# Tuning a nanobody against a CopG-family protein

A phenylalanine lies on one strand of this bacterial ribbon-helix-helix CopG domain-containing protein, close to a second strand that ends in a valine, two methionines and a leucine. Those greasy residues, with part of a nearby helix, made up much of the site for a 122-residue nanobody. All structures and binding effects here were computed rather than measured.

Target sequence: MTLNLTDAEMRVLEELCAKKDLSKTALLRQALRLYQVVEARLEKGDKLFFEDDRTKEKAEVMML

Starting nanobody: QVQLQESGGGLVQAGGSLRLSCAASGTDISKNETGWYRQAPGKERELVAGILDDVLLLYADSVKGRFTISRDNAKNTVYLQMNSLKPEDTAVYYCAVLEYLGLSPEDNKEYWGQGTQVTVSS

A model of the two together, with the target as the first chain:
Amino acid sequence: MTLNLTDAEMRVLEELCAKKDLSKTALLRQALRLYQVVEARLEKGDKLFFEDDRTKEKAEVMML
Amino acid sequence: QVQLQESGGGLVQAGGSLRLSCAASGTDISKNETGWYRQAPGKERELVAGILDDVLLLYADSVKGRFTISRDNAKNTVYLQMNSLKPEDTAVYYCAVLEYLGLSPEDNKEYWGQGTQVTVSS
């Protein structure tokens, strides 16, 4: 399996790996697990929100 | 250079509808976070609706169910369909494009339109 990333995507991947002290493989597996859990919870009817820390206003996140 | 041109604002009676458009140039909206923000007099600018690629949509609680964000990637244009308008929706509406070039705030670019006035009369 080959994954081709843009330069911008590769830069973000490298920054995240450095920040979290993970290999690229470990990070991608973690990202997939996170996405799986979020999708599963939304399918069950849970809601996901961003809350603006300054105003405390919430925006509902709808995964596509 | 990035340019955002909003249109579709105006005066409408409560319960009415408006459709805002934002034509973008110099950036590809299909690969960036694009959205609508609004600012009423004396209030801070707030997110109304957002779309990030094919990943997610965002809606403020106050507009959920009444407003719909969409885009036409071929026209590089984002839309906000506003239904069941209320006087509290009165504000200047801004189109924004957020280009995420890294994880640090200084790595990101924000581009804003000049705003379009929406006035909802009772």

Residues are numbered sequentially along each chain, without an antibody numbering scheme.

At the start, the nanobody's CDR2 ran alongside the target's last strand. Binder Val55, Leu57, Tyr59 and framework Asp61 made backbone hydrogen bonds with target Leu64, Met62, Glu60 and Lys58, respectively. Binder Leu58 lay against target Phe50 and Val61, while CDR3 reached the helix around target Glu15. Each round mutated the best nanobody so far, called the parent.

## Round 1: I29V/V55R/L56I/L103V

With I29V/V55R/L56I/L103V, computed binding went up. In CDR2, Arg55 kept the backbone bond to target Leu64 and added side-chain packing, plausibly through its long hydrocarbon stem. Position 56 swapped target Val61 for Met63. In CDR3, Val103 still rested on target Glu15 and Leu16, although backbone bonds from binder 103 to Glu15 and binder Leu101 to target Arg11 disappeared. CDR1 position 29 had no lasting contact either way. No single mutation could claim the gain, and all four entered the parent.

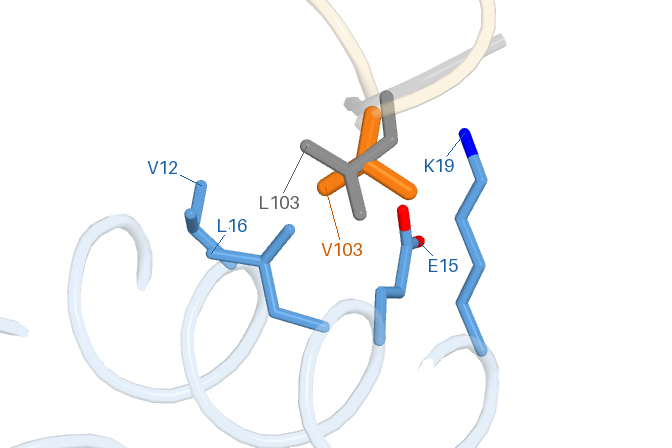
L103V beside target Val12, Glu15, Leu16 and Lys19, with the old side chain gray, the new one orange and the target's residues blue. Dashes in these pictures mark polar contacts in a single prediction; some don't hold up in repeat predictions, and the text doesn't count them.

## Round 2: I56V

I56V left predicted binding about the same. Binder Ile56 had leaned on target Met63, whereas the shorter valine only grazed Val61, Met62 and Met63. That packing apparently contributed little. The parent kept isoleucine.

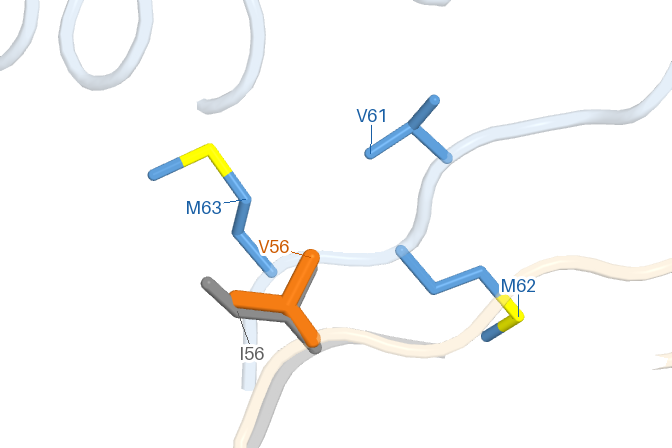
I56V near target Val61, Met62 and Met63.

## Round 3: I56P/L58I/Y59L/S104N

The modelled interface deteriorated sharply with I56P/L58I/Y59L/S104N. No reliable pose emerged, so new contacts could not be read. Three mutations fell in the CDR2 strand, replacing residues that touched target Met63, Phe50, Val61 and Met62, while CDR3 Ser104 had only brushed target Lys19. Proline often disrupts strands, making it one suspect among several.

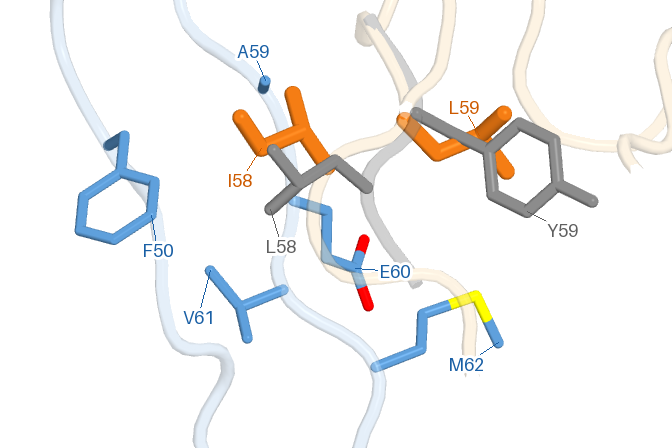
L58I and Y59L laid onto the parent's pose, near target Phe50, Glu60, Val61 and Met62.

## Round 4: R55T/L57A/L58I/Y59N

R55T/L57A/L58I/Y59N was predicted to diminish binding greatly. The model could not place this variant with confidence. In the parent, binder Arg55 and Leu57 covered target Leu64, Leu58 met Phe50 and Val61, and Tyr59 met Met62. Shrinking or reshaping all four probably removed too much nonpolar contact.

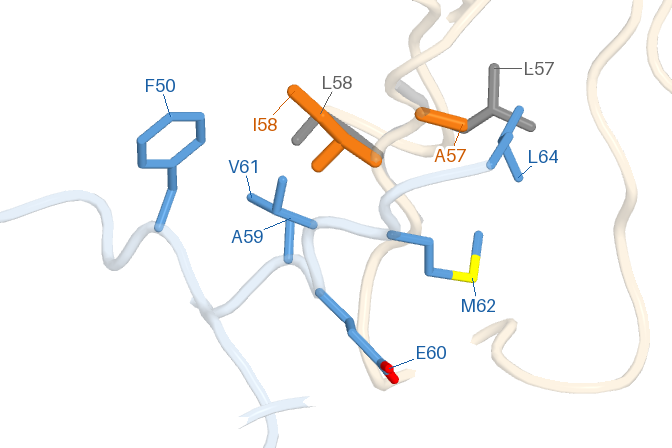
L58I and L57A with target Phe50, Val61, Met62 and Leu64.

## Round 5: R55D/L57V/Y59L/D107V

For R55D/L57V/Y59L/D107V, the predicted effect was negative. The strand's backbone bonds survived, and binder Val57 and Leu59 both touched target Met62. However, Asp55 lost arginine's packing on target Leu64, and framework Lys64 left Met62. In CDR3, Val107 removed a negative charge near target Glu15, and Ser104 gained hydrogen bonds to that glutamate. Those apparent benefits seemingly could not offset the changes along the strand.

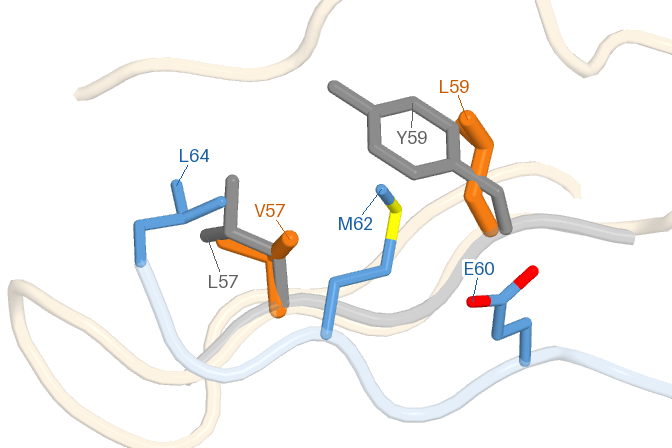
L57V and Y59L beside target Glu60, Met62 and Leu64.

## Round 6: L58F/Y59A/S104M/D107N

Computed binding went down with L58F/Y59A/S104M/D107N. Binder Phe58 reached target Phe50 and Val61, as leucine had. Ala59 kept the backbone bond to target Glu60 but no longer covered Met62, which also lost contact with binder Lys64. In CDR3, Met104 and Asn107 only skimmed target Glu15. Uncovering the methionine was a plausible cost.

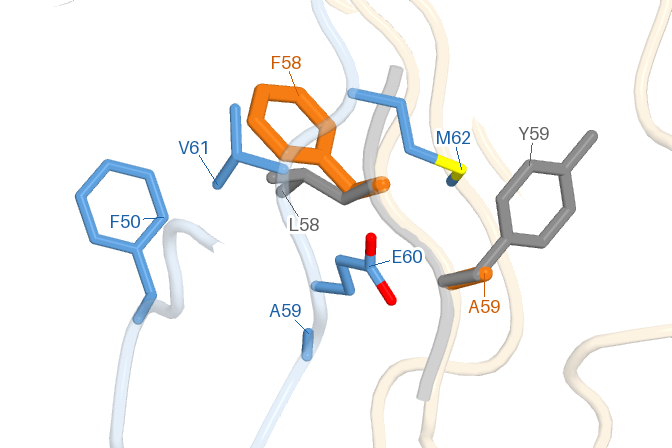
L58F and Y59A near target Phe50, Glu60, Val61 and Met62.

## Round 7: D54M/L58M/G102Y/V103A

Predicted binding was essentially unchanged by D54M/L58M/G102Y/V103A. Binder Met58, flexible and nonpolar, preserved the contacts with target Phe50 and Val61, while Met54 found no stable partner. Tyr102 added packing against target Arg11 and Glu15, and Ala103 still touched Glu15 and Leu16, gaining a backbone bond to the former. The extra helix contacts brought no net benefit, and the parent stood.

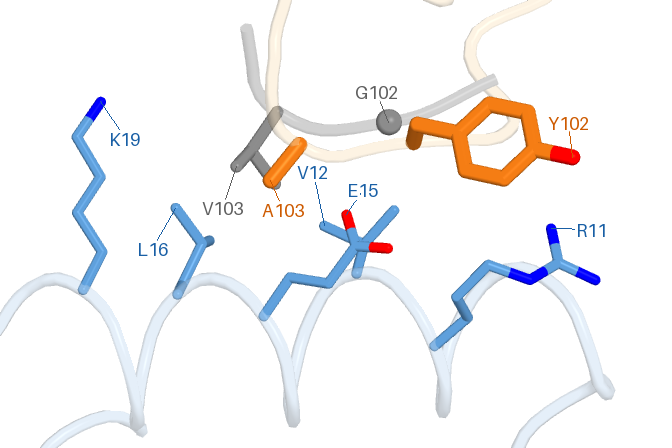
V103A and G102Y beside target Arg11, Val12, Glu15 and Leu16.

## Round 8: R55Y/L58K/V103K/D107N

R55Y/L58K/V103K/D107N reduced predicted binding. Binder Tyr55 kept only the backbone bond to target Leu64. The binder's new Lys58 touched target Ala59 and Val61 but lost Phe50, which binder Leu52 contacted instead. Lys103 held target Glu15 but lost Leu16, and Asn107 made no persistent contact. Placing charges where nonpolar side chains had fitted probably hurt.

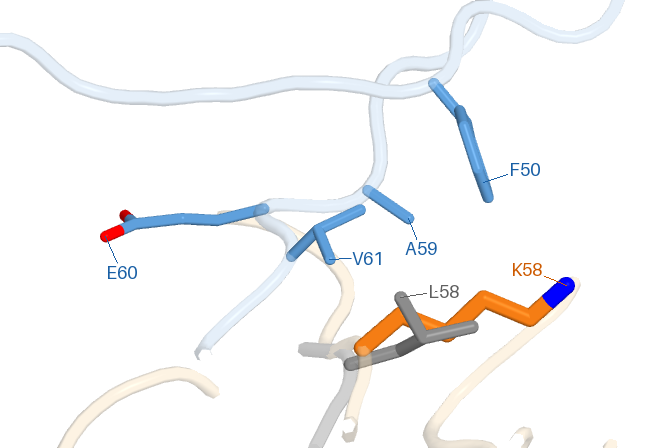
L58K with target Phe50, Ala59, Glu60 and Val61.

## Round 9: L58G

On its own, L58G sent computed binding far down. No trustworthy pose remained. Binder Leu58 had bridged target Phe50 and Val61, which lie on different strands. Glycine offers no side chain for that job and also loosens a strand's backbone, so both effects may have contributed.

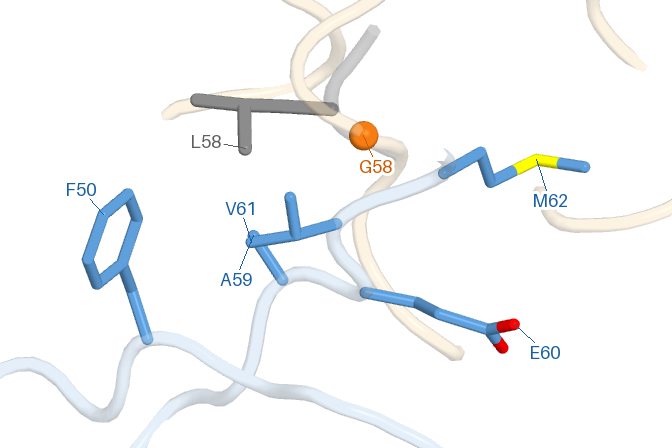
L58G laid onto the parent's pose, near target Phe50, Ala59 and Val61.

## Round 10: D107S

The predicted effect of D107S was neutral. Binder Asp107 in CDR3 had sat near the like-charged target Glu15, and serine made no regular contact. Any repulsion was apparently weak, as it can be between charges exposed to water. Aspartate stayed.

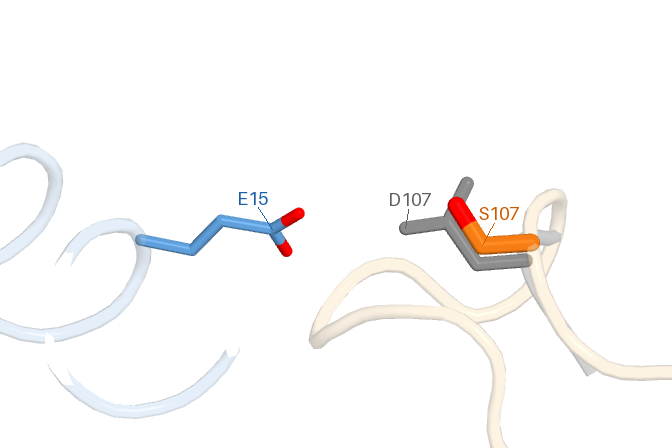
D107S near target Glu15.

## Round 11: R55L/L57D/Y59I/G102V

Under R55L/L57D/Y59I/G102V, the modelled interface deteriorated. Binder Leu55 and Asp57 retained their backbone bonds, but both stopped packing against target Leu64. Ile59 still touched target Met62, and CDR3 Val102 picked up target Leu16. The loss of cover on Leu64 was a likely cause, since aspartate is a poor neighbour for leucine.

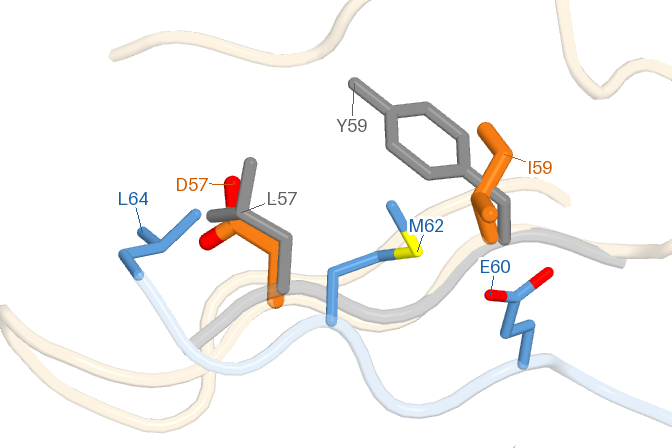
Y59I and L57D beside target Glu60, Met62 and Leu64.

## Round 12: L52F/L57V

L52F/L57V was predicted to diminish binding. In CDR2, Phe52 lost leucine's faint contact with target Phe50. Binder Val57 kept its backbone bond and touched both target Met62 and Leu64, while binder Leu58 gained target Ala59. These contacts did not explain the decline.

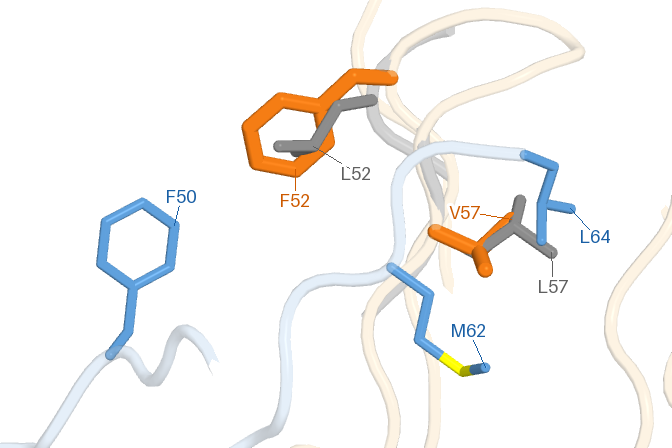
L57V and L52F with target Phe50, Met62 and Leu64.

## Round 13: D53A

Predicted binding improved with D53A. Neither aspartate nor alanine at this CDR2 position held a contact with the target, but binder Leu58 now also reached target Ala59. An indirect effect, through loop shape or charge, seemed possible. Ala53 joined the parent.

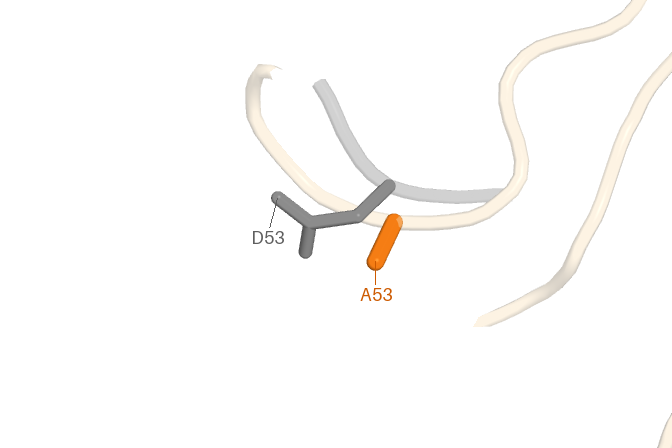
D53A, with no target residue close enough to draw.

## Round 14: I56R/Y59P

I56R/Y59P had a strongly negative predicted effect. The variant could not be posed reliably. Binder Ile56 had touched target Met63, and Tyr59 had both covered Met62 and bonded to the backbone of Glu60. Proline lacks the amide hydrogen used in strand pairing, making it the likelier culprit, though Arg56 was not tested alone.

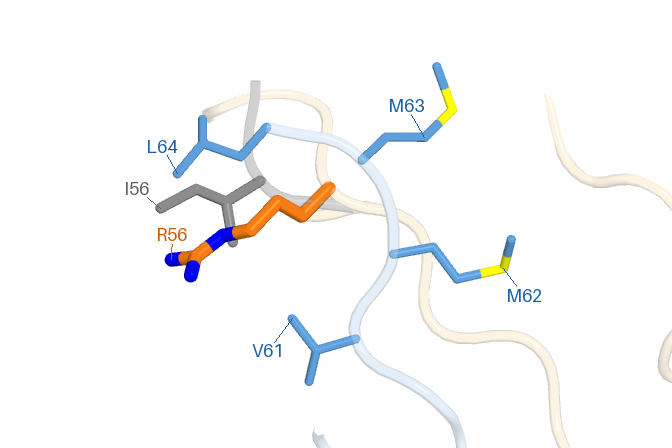
I56R near target Val61, Met62, Met63 and Leu64.

## Round 15: L57N/L58Y

Computed binding fell with L57N/L58Y. Binder Tyr58 kept leucine's partners, target Phe50, Ala59 and Val61, and binder Leu52 gained packing on Phe50. Asn57 preserved the backbone bond to target Met62 but let go of Leu64. As with aspartate, a polar residue at 57 seemed a poor match, although tyrosine's bulk may also have mattered.

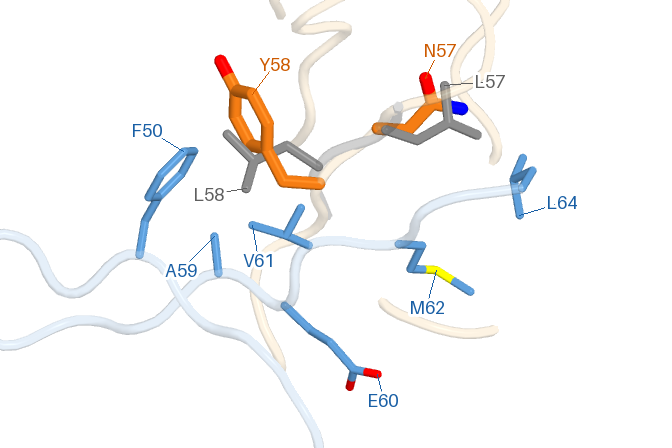
L58Y and L57N beside target Phe50, Val61, Met62 and Leu64.

## Round 16: N32H/D54P/L98I/N108A

N32H/D54P/L98I/N108A was predicted to boost binding. None of these binder positions, 32 in CDR1, 54 in CDR2, or 98 and 108 in CDR3, touched the target consistently before or after. Pro54 might have stiffened the turn ahead of the pairing strand, but the contacts offered no explanation. All four were carried forward.

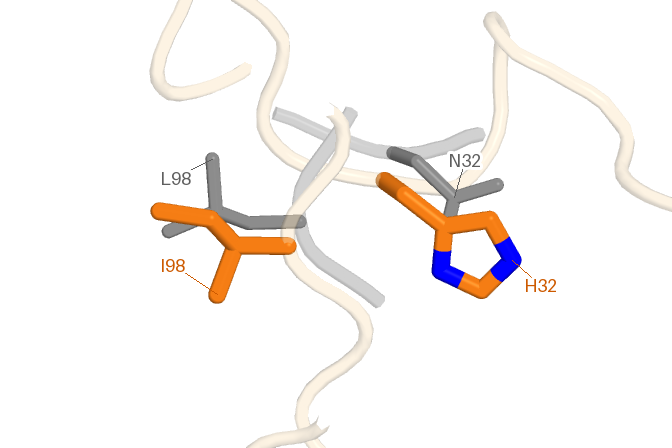
N32H and L98I, with no target residue near enough to show.

## Round 17: P105R/E106R

With P105R/E106R, the modelled interface improved. Both CDR3 positions lacked stable target contacts before and after, but binder Asp107 no longer sat close to target Glu15. Since removing that aspartate alone had changed little, a different loop shape or a more positive charge near the glutamate seemed a better guess. Both arginines entered the parent.

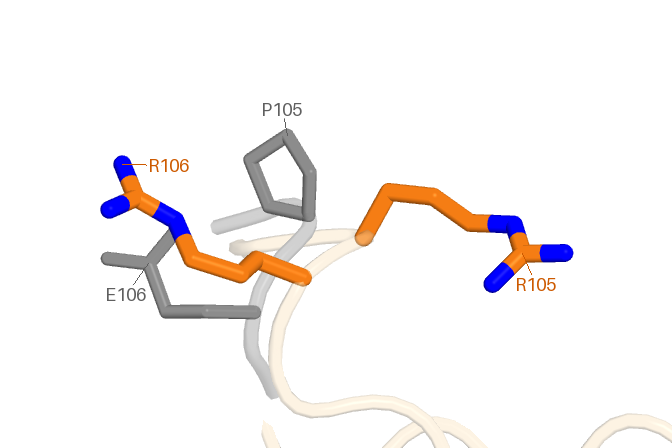
P105R and E106R, with no target residue within drawing range.

## Round 18: L57S/G102L

Predicted binding was greatly reduced by L57S/G102L. Binder Ser57 held the backbone bond to target Met62 but lost Leu64. In CDR3, Leu102 pressed against target Glu15, which glycine had only grazed, and binder Ile56 regained contact with target Met63. The result fitted the pattern of polar residues at 57, though Leu102 could have shared the blame.

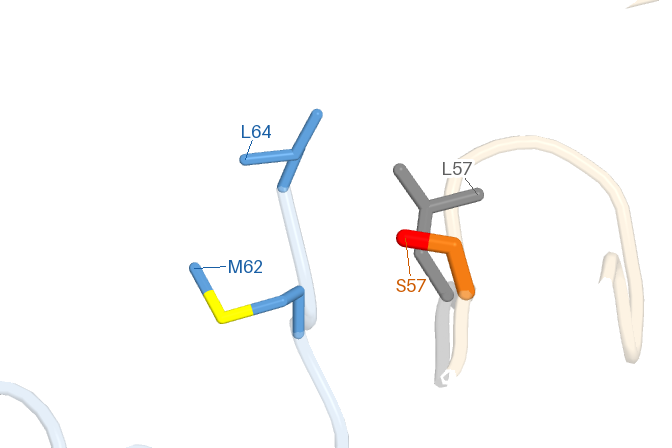
L57S beside target Met62 and Leu64.

## Round 19: Y59N/G102V

Y59N/G102V drove computed binding steeply down. Binder Asn59 still bonded to target Glu60 and touched Met62, but framework Lys64 lost its packing on both. Val102 made no lasting contact, and binder Val103 lost a backbone bond to target Glu15 that was present in the parent. Both patches appeared to loosen, so neither mutation could be singled out.

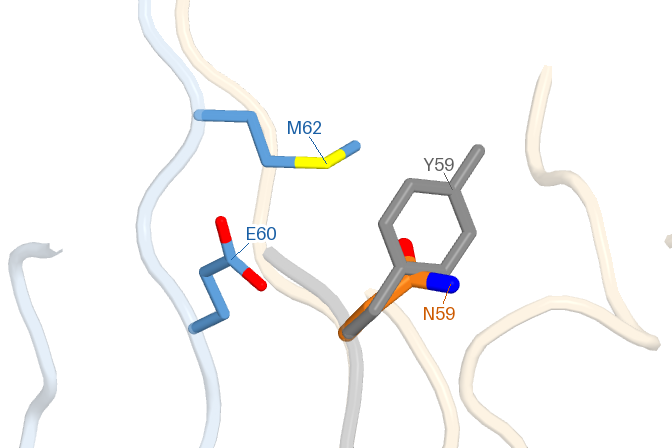
Y59N near target Glu60 and Met62.

## The resulting nanobody

The best design came from round 17 and combined I29V/N32H/D53A/D54P/V55R/L56I/L98I/L103V/P105R/E106R/N108A. Its predicted binding was far better than the start's, with a confidently modelled interface.

Final sequence: QVQLQESGGGLVQAGGSLRLSCAASGTDVSKHETGWYRQAPGKERELVAGILAPRILLYADSVKGRFTISRDNAKNTVYLQMNSLKPEDTAVYYCAVIEYLGVSRRDAKEYWGQGTQVTVSS

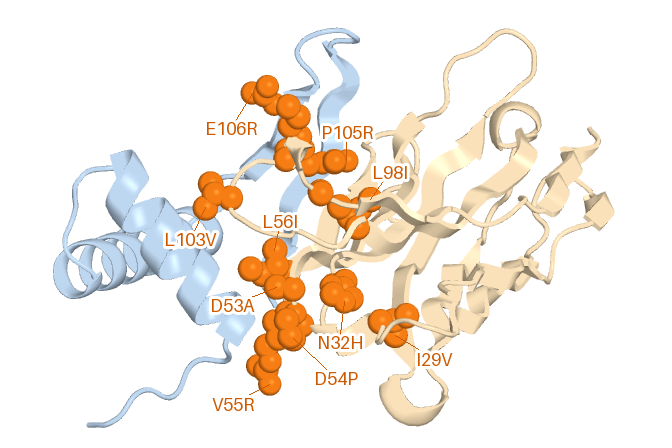
The whole final complex, with the target pale blue, the binder pale orange and side chains that differ from the start as orange spheres.

## What this target wants

The predictions favor a CDR2 strand paired with the target's last strand through binder positions 55, 57, 59 and 61, with side chains covering its greasy surface. Binder 58 wants a nonpolar residue against target Phe50 and Val61: leucine served, and methionine was tolerated in combination. Leucine at 57 and arginine at 55 covered target Leu64, and tyrosine at 59 covered Met62. Every variant replacing one of those three fared worse, although always alongside other mutations.

Around that core, the models favor a small nonpolar residue at binder 103 against target Val12, Glu15 and Leu16. Binder Glu44 and Lys64 kept salt bridges to target Arg54 and Glu60, though neither was tested. Several gains came from loop positions outside the interface, in rounds that each removed an acidic residue, but removing Asp107 alone did not help.

The predictions argue against glycine or lysine at 58, polar residues at 57, and proline within the pairing strand. Enlarging Gly102 never brought a net gain, and intact backbone hydrogen bonds were not enough to preserve predicted binding when the side chains around them changed.